Engineer: The target is an SRPBCC family protein from Actinomycetes: MYRMVQRISARGRTDAPPSVVYALLRDGASWPRWSPLGSFTLLKEASDGDEGLGALRQFRTGRTTSCEEVVELVPDRRFSYALKSGLPLRGYRADVDLTALPEAEGGGTEIHWHSTFRPKVPGTGWFFRRVLGRFLVRMVDGLVAYTAGKREAEDHAQ

The starting design is a 63-residue minibinder: QKKKEEKEKAKIIAADFADVAADALEEIKNEAKKGGDKKEVAKKARFLFLGISEFFRLFLLPQ

In silico complex, binder last:
């Protein structure tokens, strides 16, 4: 009970294709433009460069700094990260699944952002589930709003 | 200017936190008024306070 796994989830739909959404997830520097997260710093590049598998990405929001590791990538379909520090949680992992919507339904992407974690302080899991659940909704809503009307992934490098 | 924008983002998160905390406190108060188990109500209140305290440690901003 006190250390039970907590599960949070948010869903949204955008008319942008999965490749556009995926490119934004892979671009940590873009996250402050569409999410409640603040400034971005790439602490460690992946072995294959930039923000690939094993990259460490830091976000500052107010006085809080969080660090996350990129742990799973399936092009245009899944972006996953694990929180390494910044919140009083254990085993925080997020999976962002992208599903192409049928052209008969107008195309676009369904975004499913879902996370699991346990509380570091026993008994506080239910509280952080509620707080972080609202945070996840803001993440998805921001991404949907930012991608509205976009058809092509933007070139991150130039 | 980026500091000002980050400060506004922190206020949004703080507002979400405050809403969650207020709702949780109201639930605990209602349980107590309905004659809920005093030990369980006290535990919930203690854990709510702990959750609030951990959040303040992470998101407390200068005025």
């Amino acid at each position: 009970m006190y250390r039970m796994v907590q599960r949070i989830s948010a869903r949204g739909r955008t008319d942008a294709p999965p490749s556009v959404v995926y490119a934004l997830l892979r671009d940590g520097a873009s996250w402050p433009r569409w999410s409640p997260l603040g400034s971005f710093t790439l602490l460690k590049e992946a072995s294959d460069g930039d923000e690939g598998l094993g990259a460490l990405r830091q976000f500052r929001t107010g006085r809080t700094t969080s660090c996350e590791e990129v742990v799973e990538l399936v092009p245009d379909r899944r972006f996953s990260y694990a929180l390494k520090s910044g919140l009083p949680l254990r085993g925080y992992r997020a999976d962002v699944d992208l599903t192409a919507l049928p052209e008969a339904e107008g195309g676009g992407t369904e975004i499913h952002w879902h996370s699991t974690f346990r509380p570091k302080v026993p008994g506080t899991g239910w509280f952080f589930r509620r707080v972080l659940g609202r945070f996840l909704v803001r993440m998805v809503d921001g991404l949907v709003a930012y991608t509205a009307g976009k058809r092509e992934a933007e070139d991150h490098a130039q | 200017q980026k500091k000002k924008e980050e400060k506004e983002k922190a206020k949004i998160i703080a507002a979400d936190f405050a809403d969650v905390a207020a709702d949780a406190l109201e639930e605990i108060k209602n349980e107590a008024k309905k004659g809920g188990d005093k030990k369980e109500v006290a535990k919930k209140a203690r854990f709510l306070f702990l959750g609030i305290s951990e959040f303040f440690r992470l998101f407390l901003l200068p005025q």

What is the site like?

Analyst: The binder's two helices face a helical stretch of the target bearing hydrophobic Trp126, Phe127, Phe128, Val131 and Phe135, along with positively charged Arg130, Arg134 and Arg138. Target loops and strands around Pro36, Arg63 and Pro88 complete the site. All structures and outcomes here come from computation, with nothing measured experimentally.

Engineer: Round 1 makes Asp19Glu in the binder's first helix. What happens?

Analyst: It ranks about level with the start, which remains the running best. Glutamate keeps the salt bridge to target Arg134 and adds packing there, but binder Asp16 stops packing against that arginine, and binder Glu6 loses its hydrogen bond to the target's Ser39 backbone.

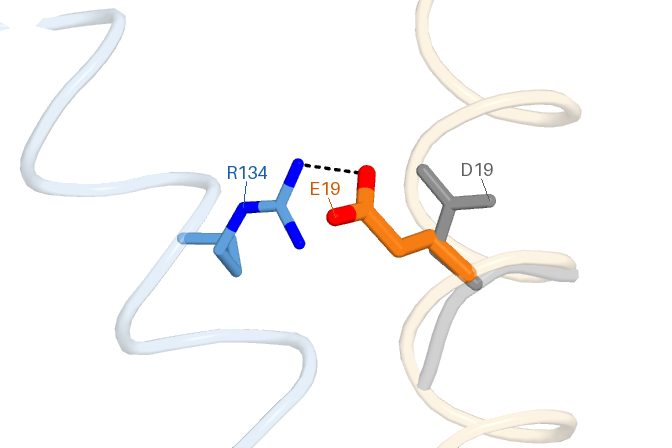
Asp19Glu beside target Arg134, with the old side chain gray, the new one orange and the target blue. Here and below, any dashes link polar atoms that lie close in one sampled model; the discussion ignores those that don't recur across predictions.

Engineer: How about Glu6Gln, Ala24Lys and Leu61Ala in round 2?

Analyst: Predicted affinity falls. Gln6 trades hydrogen bonds with target Ser39 for the backbone of Arg60 and Gly62, Lys24 still lies against target Trp126, and Ala61 hardly reaches target Arg63. Binder Glu27 also loses its salt bridge to Arg130. No single mutation can be blamed.

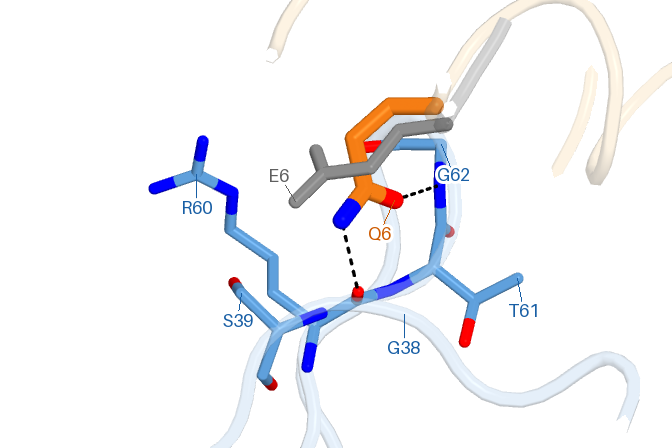
Glu6Gln with target Ser39, Arg60 and Gly62.

Engineer: Round 3 combines Lys9Val, Gly51Val and Leu60Tyr.

Analyst: That scores far below the running best. Valine cannot make Lys9's side-chain hydrogen bonds to the target backbone at Pro32, Ser35 and Leu37, while Gly51 and Leu60 have only marginal contacts to lose. The lysine is a plausible cause, but the variant has no reliable placement to check.

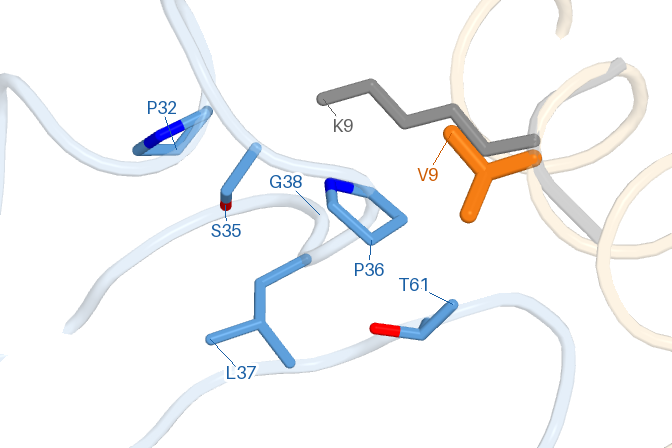
Lys9Val laid onto the earlier design's pose, near target Pro32, Ser35 and Leu37.

Engineer: What do Asp16Glu, Ala24Trp and Lys44Ile do in round 4?

Analyst: The design is far less likely to bind, by the model. In the running best, Asp16 pairs with target Arg138, and positions 24 and 44 sit by target Trp126. Altered reach or crowding could matter, but the variant's pose is too uncertain to tell.

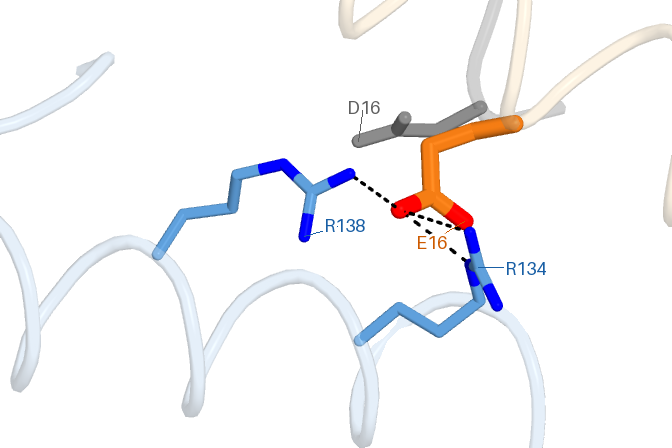
Asp16Glu with target Arg134 and Arg138.

Engineer: And round 5, with Lys9Met, Asp19Tyr and Leu60His?

Analyst: It ranks far lower, with no trustworthy pose. Methionine has roughly lysine's length but lacks the amine that bonds to the target backbone, and tyrosine lacks the charge for a salt bridge to target Arg134. Either loss may contribute, as may His60.

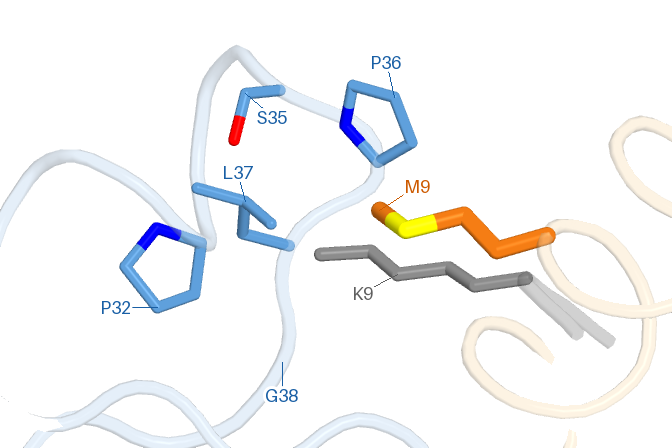
Lys9Met near target Pro32, Ser35, Pro36 and Leu37.

Engineer: Round 6 tries Lys43Leu in the second helix.

Analyst: Predicted affinity is essentially unchanged. Both side chains only graze target Tyr2, which suggests a peripheral position.

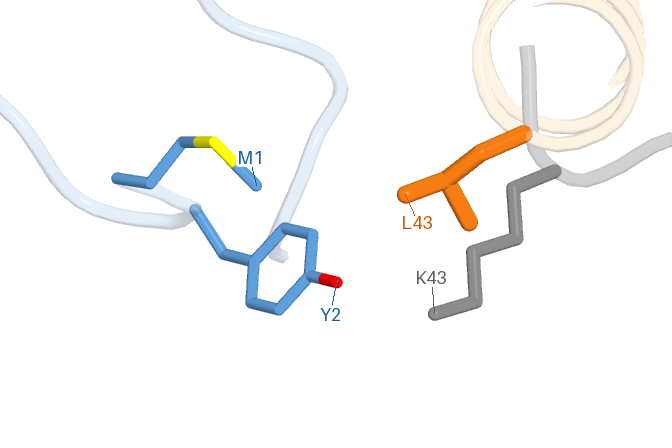
Lys43Leu beside target Met1 and Tyr2.

Engineer: What about Asp16Tyr alone in round 7?

Analyst: Predicted affinity falls sharply. Asp16 rests against target Arg134 and Arg138 and forms a salt bridge with the latter. The tyrosine variant cannot be placed with confidence, but a bulky neutral ring is probably a poor substitute for a compact acid beside these positive charges.

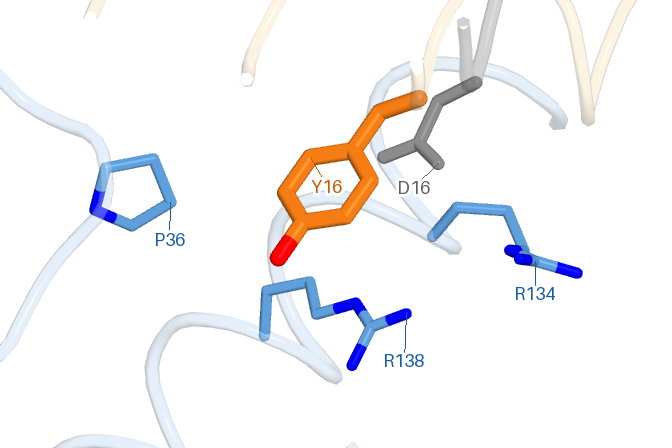
Asp16Tyr with target Pro36, Arg134 and Arg138.

Engineer: Round 8 is Ala21Thr, in the first helix.

Analyst: It scores about the same. Either residue just brushes target Phe127. Elsewhere, binder Glu54 gains packing with Pro88, while binder Glu6 loses its bond to the Ser39 backbone.

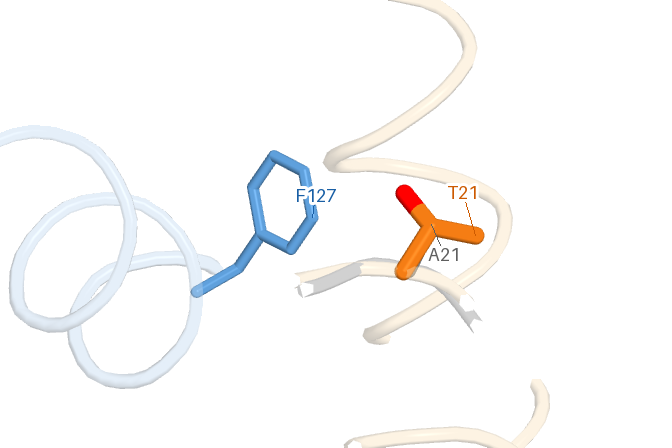
Ala21Thr beside target Phe127.

Engineer: How do Lys9Ser, Leu48Ile and Leu58Gln fare in round 9?

Analyst: They rank lower, and the new contacts are uncertain. Serine is probably too short to replace Lys9's hydrogen bonds. The other mutations alter Leu48, which lies against target Trp126 and Phe127, and Leu58, against target Leu87 and Pro88, so the cause is unresolved.

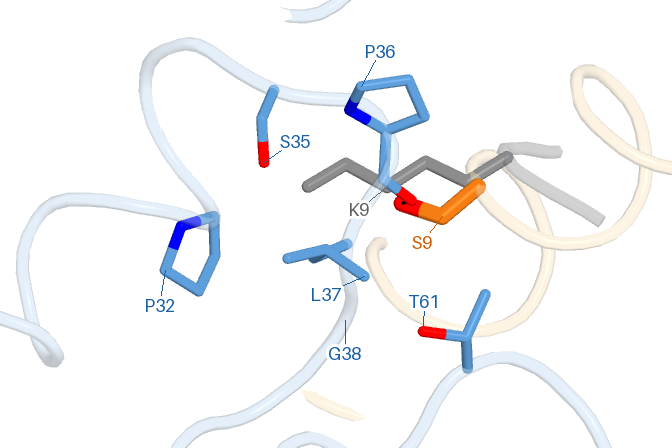
Lys9Ser near target Pro32, Ser35 and Leu37.

Engineer: Round 10 makes Leu50Ala in the second helix.

Analyst: The ranking hardly moves, so the start is still the running best. Leucine and alanine both make only glancing contact with target Val121 and Thr124, suggesting the bulk does little here.

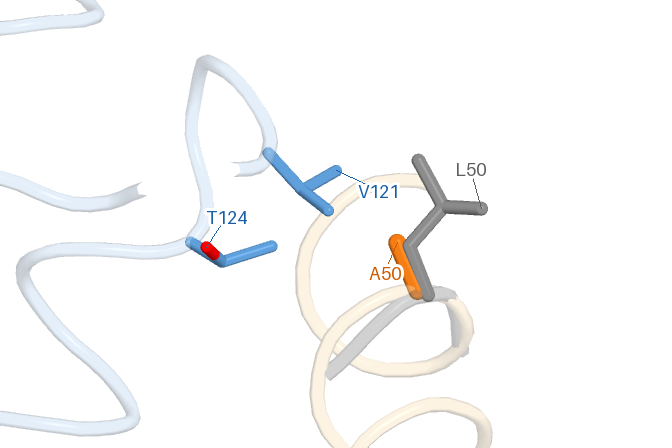
Leu50Ala with target Val121 and Thr124.

Engineer: And Leu58Ala, further along that helix, in round 11?

Analyst: It scores above the start and becomes the running best. Ala58 keeps contact with target Pro88 but gives up Leu87 and a backbone hydrogen bond to Thr64. Binder Glu54 now meets Pro88, and binder Phe55 meets Phe128. The smaller side chain may let its neighbours settle against the target.

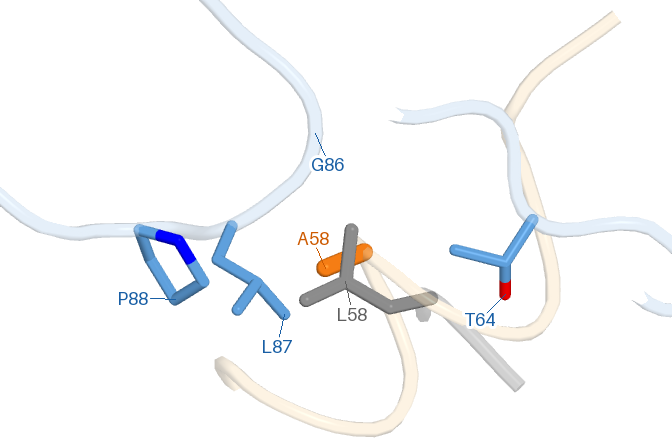
Leu58Ala with target Thr64, Leu87 and Pro88.

Engineer: Round 12 adds Ala10Leu to that design.

Analyst: It is about as likely to bind, by the model, and is not kept. Leucine reaches from the first helix to target Gly62, which alanine only skims, with no evident benefit.

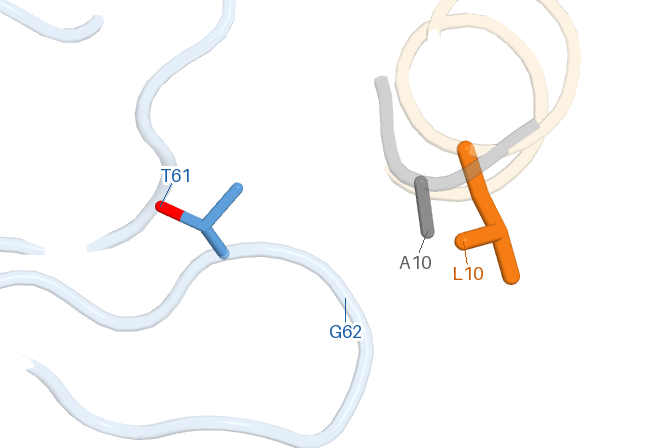
Ala10Leu beside target Thr61 and Gly62.

Engineer: What comes of Glu6Gln, Ile52Ala and Leu61Lys in round 13?

Analyst: They score level with the running best, which stays. Gln6 again switches from target Ser39 to the Arg60 and Gly62 backbone, Ala52 largely loses target Phe127, and Lys61, in a loop, brushes target Arg63. These positions seem tolerant, though opposing effects could cancel.

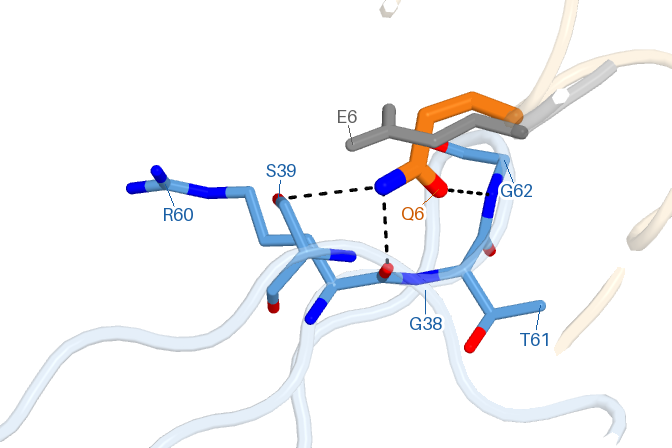
Glu6Gln near target Ser39, Arg60 and Gly62.

Engineer: Round 14 brings together Ala24Leu, Phe47Gly and Leu61Lys.

Analyst: Predicted affinity rises, and all three carry forward. Leu24 extends alanine's contact with target Trp126 to Phe127 and Arg130. Gly47 gives up the ring's packing against target Tyr2 and Gly123, and Lys61 scarcely meets Arg63. Binder Lys44 gains Trp126 and binder Phe55 gains Phe127, although binder Val20 loses Phe127 and Lys43 loses a hydrogen bond to Tyr2. Better coverage of the target's aromatic patch may explain the gain, but no mutation is isolated.

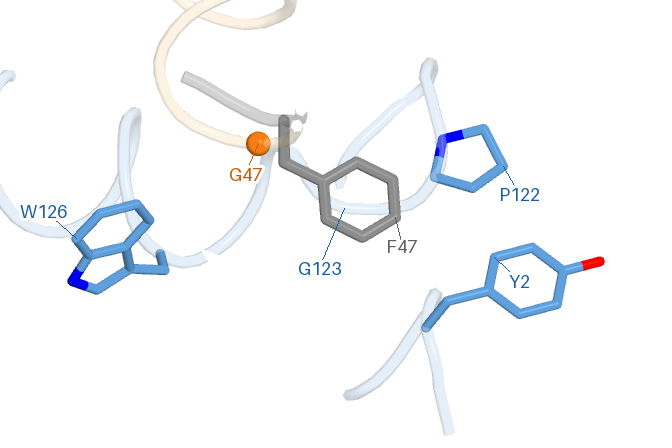
Phe47Gly with target Tyr2, Pro122, Gly123 and Trp126.

Engineer: What does Ile52Ala do by itself in round 15?

Analyst: It ranks about the same, and Ile52 stays. In this design even alanine reaches target Phe127, so a large side chain appears unnecessary.

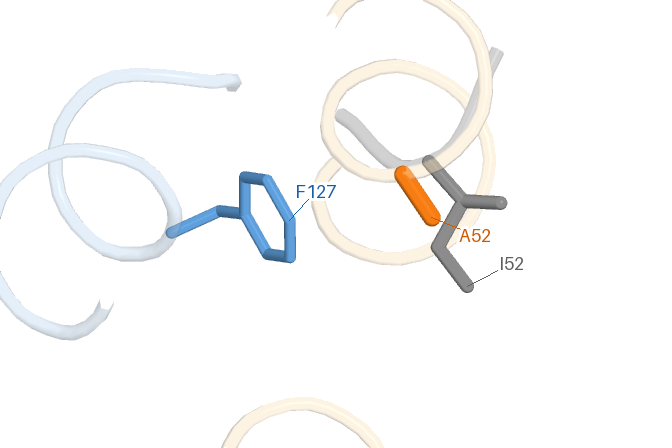
Ile52Ala beside target Phe127.

Engineer: Round 16 is Phe59Val, near the end of the second helix.

Analyst: This is more likely to bind, by the model, and becomes the running best. Phenylalanine leans on target Thr64, whereas valine sits against Thr61 and makes a backbone-to-backbone hydrogen bond with Arg63. Binder Ala10 also gains contact with Gly62. Removing the ring plausibly lets the main chains approach each other.

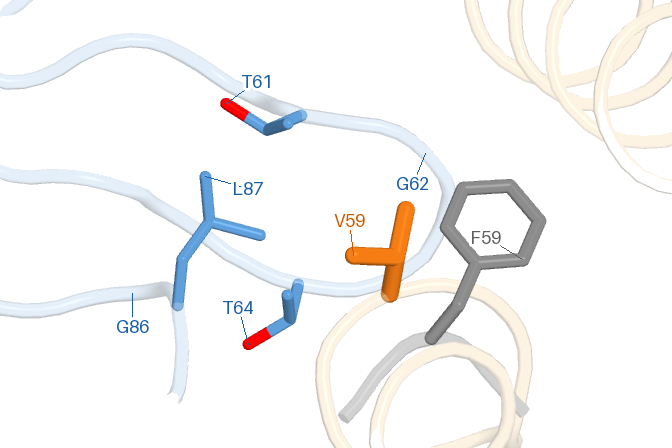
Phe59Val with target Thr61, Gly62 and Thr64.

Engineer: How does Ile12Pro do in round 17?

Analyst: It scores far below the running best. Proline loses most of isoleucine's contact with target Arg138, and binder Glu6, Ala10 and Val59 lose contacts too. Lacking a backbone amide hydrogen, proline probably distorts the first helix, which would explain effects beyond its own position.

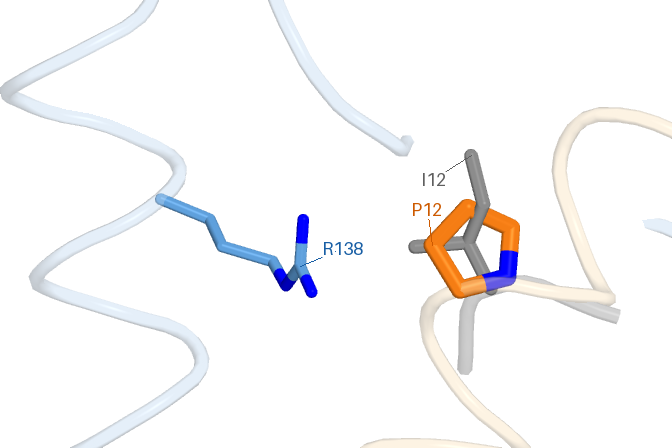
Ile12Pro beside target Arg138.

Engineer: Round 18 tries Asp19Glu on the current design.

Analyst: Predicted affinity again holds steady, and Asp19 stays. Both acids pair with target Arg134, and glutamate's extra packing seems to add little.

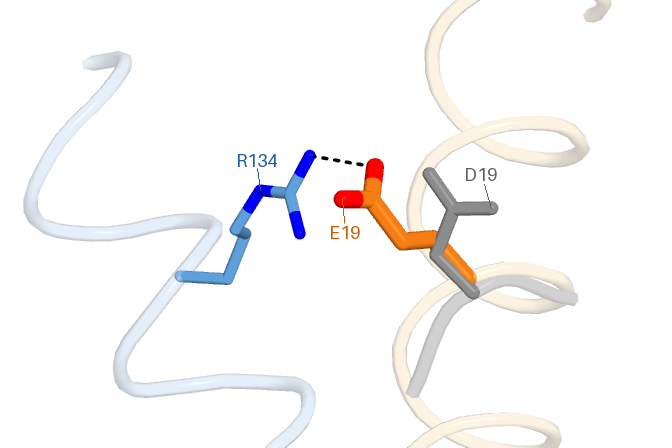
Asp19Glu with target Arg134.

Engineer: And Leu48Ile in round 19?

Analyst: It ranks far lower. Leucine lies against target Phe127, while isoleucine contacts Trp126 instead. Binder Val59 exchanges its Thr61 and Arg63 contacts for a backbone hydrogen bond to Thr64, and binder Ala10 loses Gly62. Branching closer to the backbone may shift how the whole second helix sits.

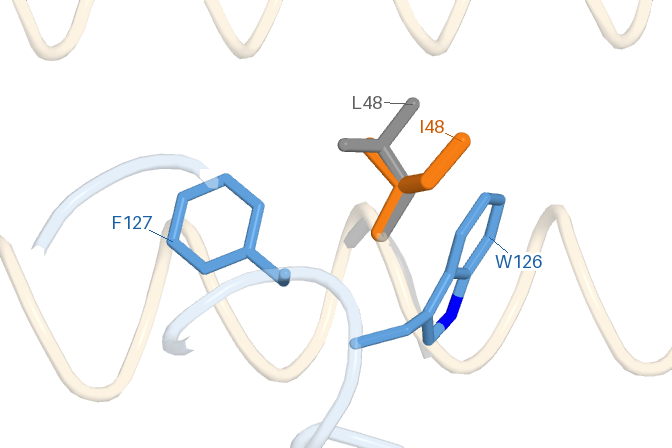
Leu48Ile with target Trp126 and Phe127.

Engineer: Which design is best overall?

Analyst: The one from round 16, which ranks far higher than the start and has a confidently predicted interface. It carries Ala24Leu, Phe47Gly, Leu58Ala, Phe59Val and Leu61Lys: QKKKEEKEKAKIIAADFADVAADLLEEIKNEAKKGGDKKEVAKKARGLFLGISEFFRAVLKPQ

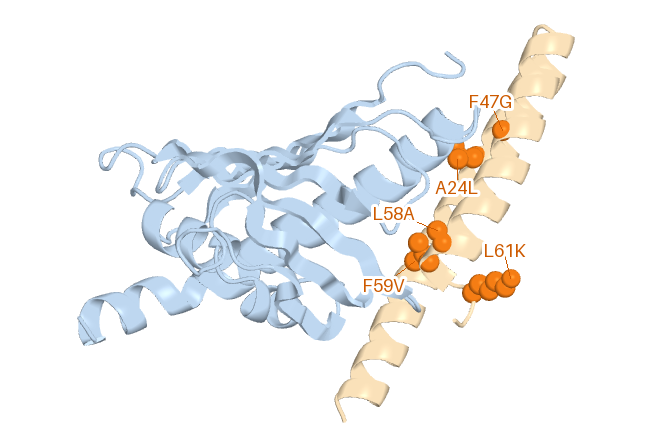
The final complex, with the target pale blue, the binder pale orange and side chains that differ from the start as orange spheres.

Engineer: So what does this target want from a binder?

Analyst: The predictions favor a hydrophobic face over target Trp126, Phe127, Phe128 and Val131, supplied by binder Phe17, Val20, Leu24, Ile28, Leu48 and Phe55. Shape matters at 48, where leucine is strongly preferred to isoleucine, while 52 accepts alanine. Binder acids at 16, 19 and 27 pair with the target's helical arginines, and either acid serves at 19. Binder Lys9 bonds to the backbone around target Pro36 and looks worth keeping, although its replacements all come with other mutations.

At binder positions 58 and 59, the predictions favor alanine and valine over the larger originals. They argue against tyrosine at 16 or proline at 12, and show no reward for added bulk at 10 or 21.